Biochemist: The site on heptaprenyl diphosphate synthase component I mixes tyrosines and aliphatic side chains with arginines and exposed backbone. How does a helical minibinder cover the greasy parts while satisfying the polar ones?

The target is MIFVCDIYGGYAGIREKLMVKLRHPYFINYIEEPFIDEEKIALLYGALKGANLHIEQIEHYVVTIMLVQIALDTHERVSNKAGEEANESHKRRQLTVLAGDYYSGLYYYLLSMNRDIVLIRALAEGIKEINEHKIMLYQKAHKTVDDIMESVVMIESALLQKTCNHFQLAHWKPFITYVLGKNRLQKECELHVNKQHSPVFQAVQGIVNDKADTETVMNGWMMKLEKKENQFLENHTDISEINSVLRDTSKT

The starting binder is MKTDDEEYREIQLAAVVRLYEQVRDDFPEKSPEKQEKVLALFDEMAANFEPEIAELARRYRRELEQ

This is the structural model for those sequences.
């Protein structure tokens, strides 16, 4: 009762503050058409509730970390649209944007809003790792499907994982990786069906050399991650309860 | 070994310097609306960063206008 009310009110307030920041005119210039992954917000908030932080600290961390995450996610979507034009000039521009050269100053600015220097250092390392894995993915540099899936997990979850390590919340990391990995693979399959640029799907296809085998591999991984997610929740009642409250709230 | 304050200053400095380097070459080609938003970002950094770094942000803002 008190637990549920505390989680709901805190989450709603934090989400509102984040939306106000995203509507600021100069963020619109650098975070064009923000892509907001509500599940990343909910996972980050849910984990931080376990850190014995005051609500104002949780708000500060969620807002500052999610601004970086939203910039990275939006940056990738813009790069994907450019790559769909399929010429060498646009492909080279896409790789430059993915490498972060175009937005590196913005990431430093967004990191500076977080006053925890130890966390800033970890997040900066996370940004580098995310961008390196994106480059590998888009250049089809992986040798195995397993390496592709490791890159997917890193791309989607590195900032949240760094945050969990910082606050001694490492027990949240497996759940976060299962959820976000599965969500990315589902999105990739949808992009492929809609004939849109699907870099993960295409990377797997480059290894298996058959479209039908590619769909089977993607589905197998999504089922594996879903099974791990469900088994994890069965064995971690505290995380399951928080996740259930936040999942219902984020849908409203 | 750097202090936390020194590292934080370095992050602020990196934000100002790298943003200027990223926009300098193509700033004249940007639309007036995008130019205004770039200048507003330097104004935001100048308002919130430590004095030495704020002054650099103001200097770079002026250089972009020329």

Structural biologist: It begins with helix 1 lying across the target's Y108, S112 and I120, and helix 2 against its Y26 and Y109. All the structures and outcomes we discuss are computed, not measured. Each candidate is compared with the reference, the best binder so far.

Biochemist: What do the binder mutations Y8W+E36Q do?

Structural biologist: The candidate ranks worse. In helix 1, Y8 hydrogen-bonds to the target's S112 backbone and packs against I120, while E36 in helix 2 has no steady partner. The variant cannot be placed reliably, so a poorly fitting tryptophan is only a suspicion.

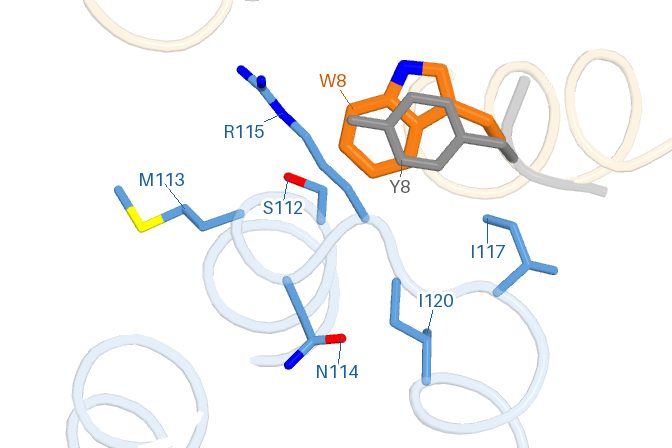
Y8W near the target's S112, I117 and I120, with the old side chain gray, the new one orange and target residues blue. The close-ups each come from a single predicted structure, whose polar contacts are dashed; the description keeps to bonds found in a majority of the models.

Biochemist: And Q12M, in helix 1?

Structural biologist: Predicted affinity falls. Q12 only grazes the target's S112, and the methionine variant's position is uncertain, so the contacts offer no explanation.

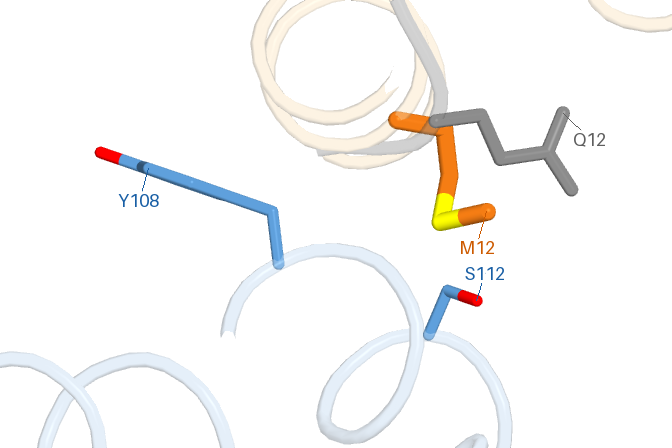
Q12M, overlaid on the reference pose, beside the target's Y108 and S112.

Biochemist: What about K37A, in helix 2?

Structural biologist: It ranks far better and becomes the reference. Lysine and alanine both pack against the target's N29, so that contact doesn't explain the gain. Perhaps alanine helps by stabilizing the helix or by removing a long, charged chain from the interface.

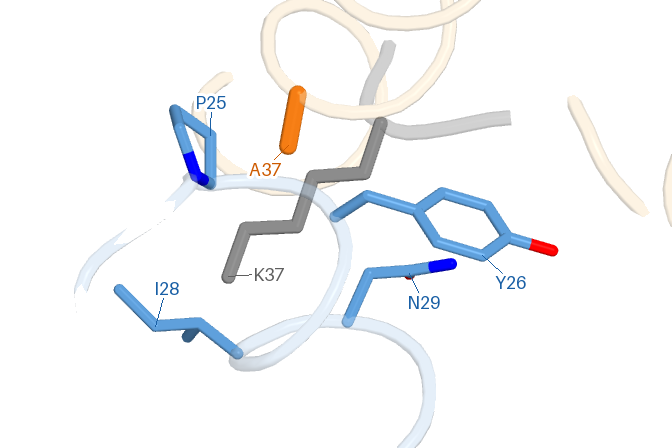
K37A beside the target's P25, Y26 and N29.

Biochemist: With A37 in place, how does I11Q+E50A fare?

Structural biologist: Predicted affinity falls sharply. In helix 1, I11 nestles among the target's Y108, S112 and I120, while the binder's loop residue E50 forms a salt bridge with target R115. No dependable pose emerges. Either a polar amide in that greasy patch or the missing charge could be responsible.

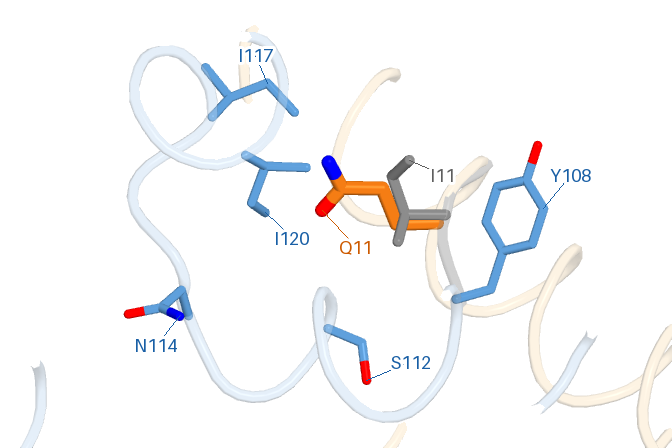
I11Q, overlaid on the reference pose, near the target's Y108, S112 and I120.

Biochemist: What happens with E7L+F49L?

Structural biologist: This ranks far worse. E7, in helix 1, rests on the target's I117 and pairs with its R121, while F49, in a loop, covers target Y109 and S112. Leucine supplies neither a charge nor an aromatic face, but with the pose unresolved, I can't say which matters more.

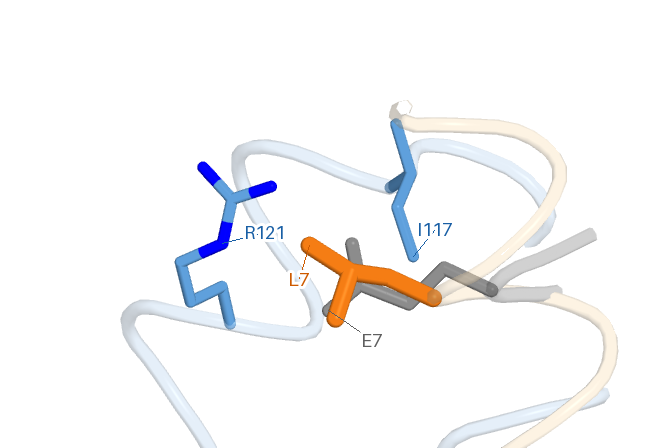
E7L beside the target's I117 and R121.

Biochemist: How about R18H, in helix 1?

Structural biologist: The result ranks worse. Both side chains pack against the target's Y108, so no lost contact accounts for it. Arginine's longer reach and positive charge may suit the aromatic ring better.

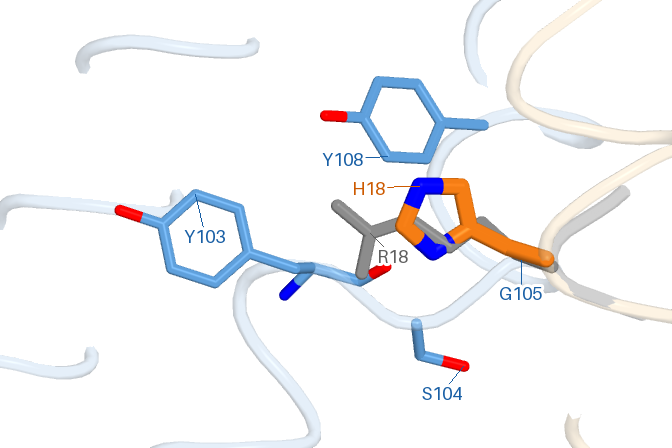
R18H near the target's S104, G105 and Y108.

Biochemist: And I11W on its own?

Structural biologist: There is a large fall in predicted affinity, and no trustworthy pose. The space isoleucine fills among the target's Y108, S112 and I120 is probably the wrong size or shape for an indole ring.

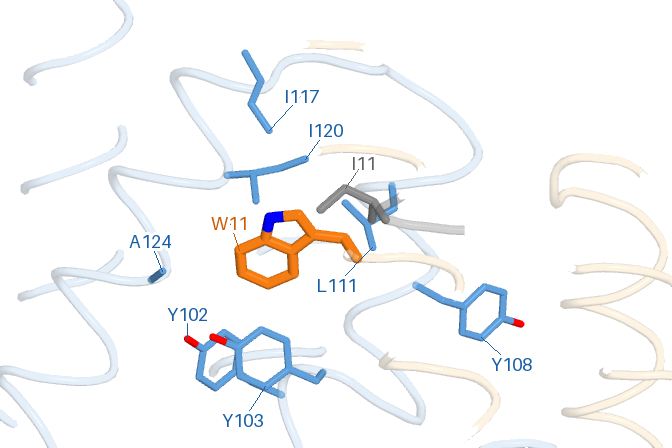
I11W with the target's Y108, L111, I117 and I120.

Biochemist: What comes of V23M+E44Y?

Structural biologist: That candidate ranks far worse. In helix 1, M23 reaches the target's Y30, where valine had no steady contact. In helix 2, Y44 trades glutamate's hydrogen bond with target H24 for packing on Y109. Meanwhile, binder F49 loses Y109, and binder Q22 loses its hydrogen bond to the target's G105 backbone. The added bulk may displace useful contacts.

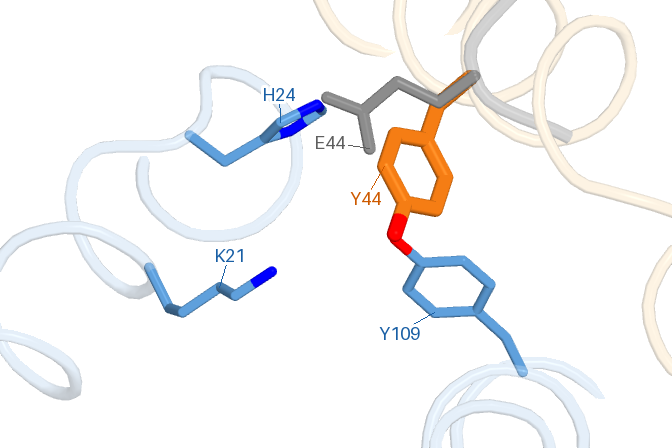
E44Y near the target's K21, H24 and Y109.

Biochemist: What does I11L+E44K give?

Structural biologist: Predicted affinity falls steeply. L11 keeps isoleucine's partners and adds the target's L111. K44 lies against target H24, Y26 and Y109, but without the hydrogen bond to H24. Elsewhere, binder V38 gains target Y102 and binder A15 loses Y109. Altered branching or reversed charge could be the cost; extra contacts need not mean a better fit.

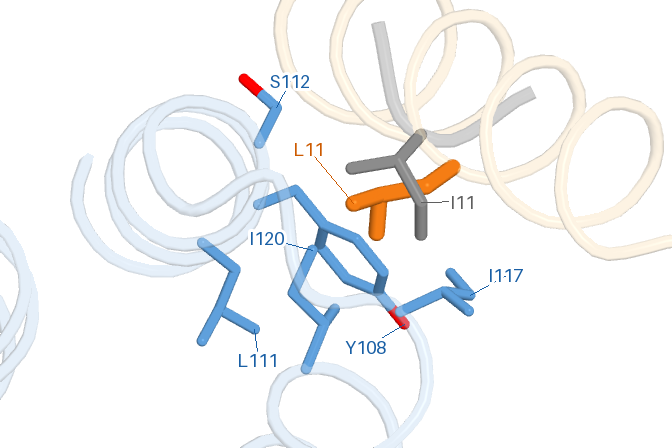
I11L among the target's Y108, L111, S112 and I120.

Biochemist: And K34R+L41T, both in helix 2?

Structural biologist: Together they rank far worse, with no reliable placement. K34 forms a salt bridge with the target's E32, and L41 packs against its Y26 and Y109. Arginine keeps the charge, so I suspect the smaller, polar threonine, though the pair doesn't isolate it.

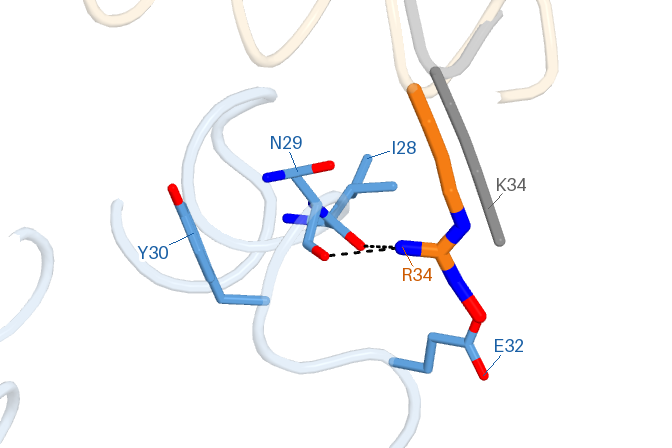
K34R near the target's N29, Y30 and E32.

Biochemist: How does Y8F+A14G compare?

Structural biologist: It ranks worse. F8 still packs against the target's S112, R115 and I120, but has no hydroxyl to bond with the S112 backbone. G14, also in helix 1, hardly reaches target Y108, which alanine packed against, and may loosen the helix. Either loss could outweigh binder A37's new contact with target Y26.

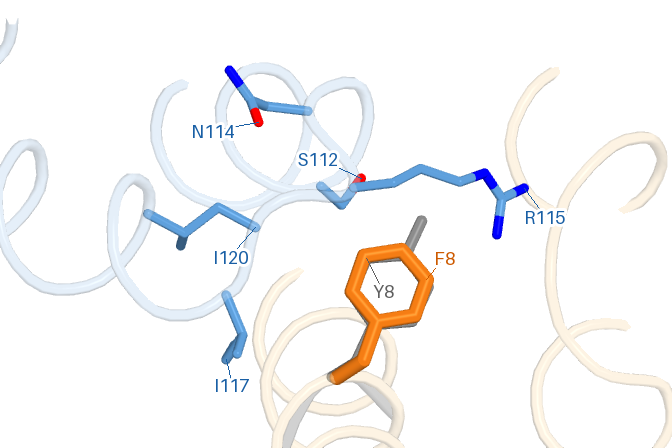
Y8F beside the target's S112, R115 and I120.

Biochemist: What about E7I+Y8D?

Structural biologist: Predicted affinity falls a long way, and the pose is uncertain. Isoleucine cannot keep the salt bridge to the target's R121. Aspartate lacks a ring to pack against target S112, R115 and I120, and cannot donate a hydrogen bond to the backbone. Both may contribute.

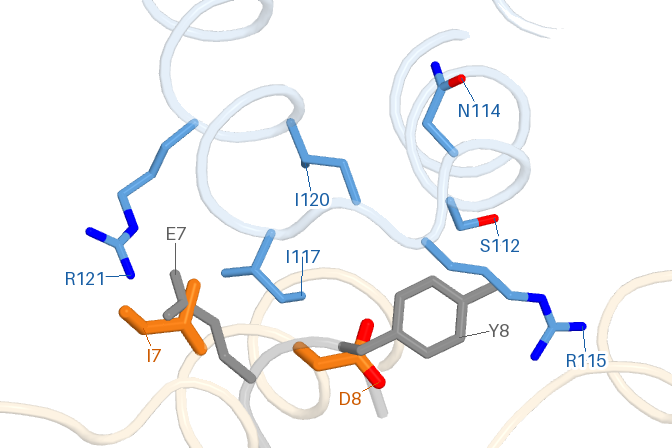
E7I+Y8D near the target's S112, R115, I117 and R121.

Biochemist: And Y8H+A14K?

Structural biologist: Predicted affinity rises, making this the reference. H8 keeps the hydrogen bond to the target's S112 backbone, adds bonds to the N114 backbone and to R115, and packs on I117 instead of I120. K14, like alanine, rests on target Y108. A compact ring that can donate and accept hydrogen bonds plausibly suits this polar loop, but the lysine may share the credit.

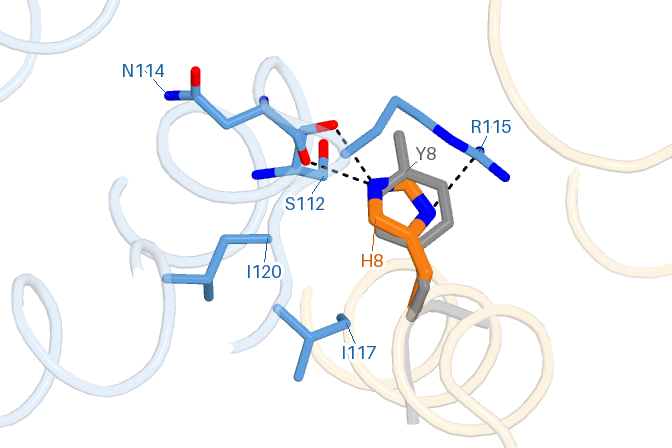
Y8H with the target's S112, N114, R115 and I117.

Biochemist: From there, what does H8W+E44A do?

Structural biologist: It ranks far worse and has no convincing pose. The mutations remove both the histidine that bonds to the target's S112, N114 and R115 and the glutamate that bonds to its H24. Tryptophan at position 8 again accompanies a decline, though again alongside another mutation.

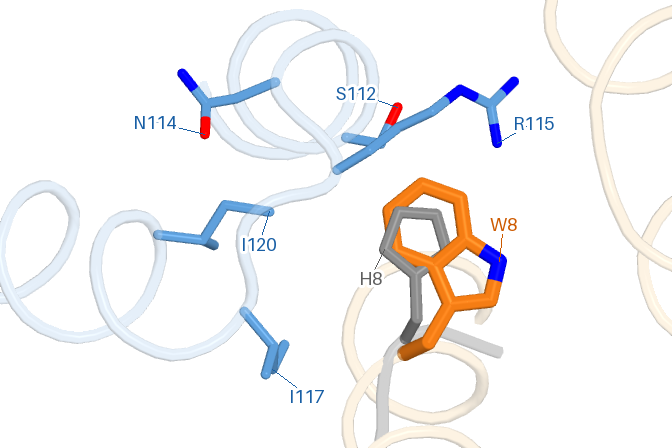
H8W beside the target's S112, N114 and R115.

Biochemist: And Q22G+E44A?

Structural biologist: This ranks better and is carried forward. In helix 1, G22 gives up glutamine's hydrogen bonds to the target's Y102 and G105 backbone, only brushing D101 and Y102. A44 leaves target H24, keeps Y26 and gains Y109. Binder L19 and V23 now reach target Y102, and binder R18 reaches S104. Smaller side chains may let the helices settle closer, though neither mutation is isolated. E44A's presence here also points toward tryptophan as the previous candidate's problem.

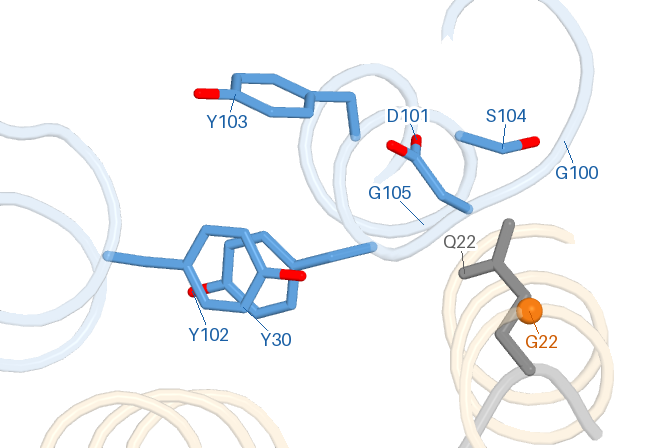
Q22G near the target's D101, Y102 and G105.

Biochemist: Which design comes out best overall?

Structural biologist: That one, carrying Y8H+A14K+Q22G+K37A+A44 in place of E44. It ranks far better than the start, with a confidently predicted interface.

Its sequence is MKTDDEEHREIQLKAVVRLYEGVRDDFPEKSPEKQEAVLALFDAMAANFEPEIAELARRYRRELEQ

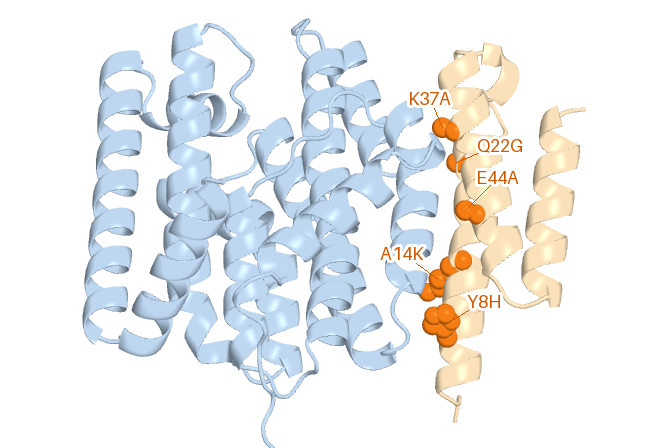
The final complex, with the target pale blue, the binder pale orange and side chains that differ from the start as orange spheres.

Biochemist: So what does this target want from a binder?

Structural biologist: The predictions favor a hydrophobic center with polar edges. In the center, binder I11 fits among the target's Y108, S112 and I120, while binder L41, M45 and F49 cover target Y109, and L19, V23 and V38 meet target Y102. Around it, they favor a small hydrogen-bonding ring at binder position 8 for the target's S112 to R115 stretch, glutamate at 7 facing target R121, and arginine at 18 against target Y108. Small residues suit binder position 37 and, at least together, 22 and 44.

The clearest mutations to avoid, each tested alone, are I11W, R18H and Q12M. Paired mutations also argue, less firmly, against other replacements for I11, losing E7, shrinking L41 or F49, and putting tryptophan at 8 or bulky side chains at 44.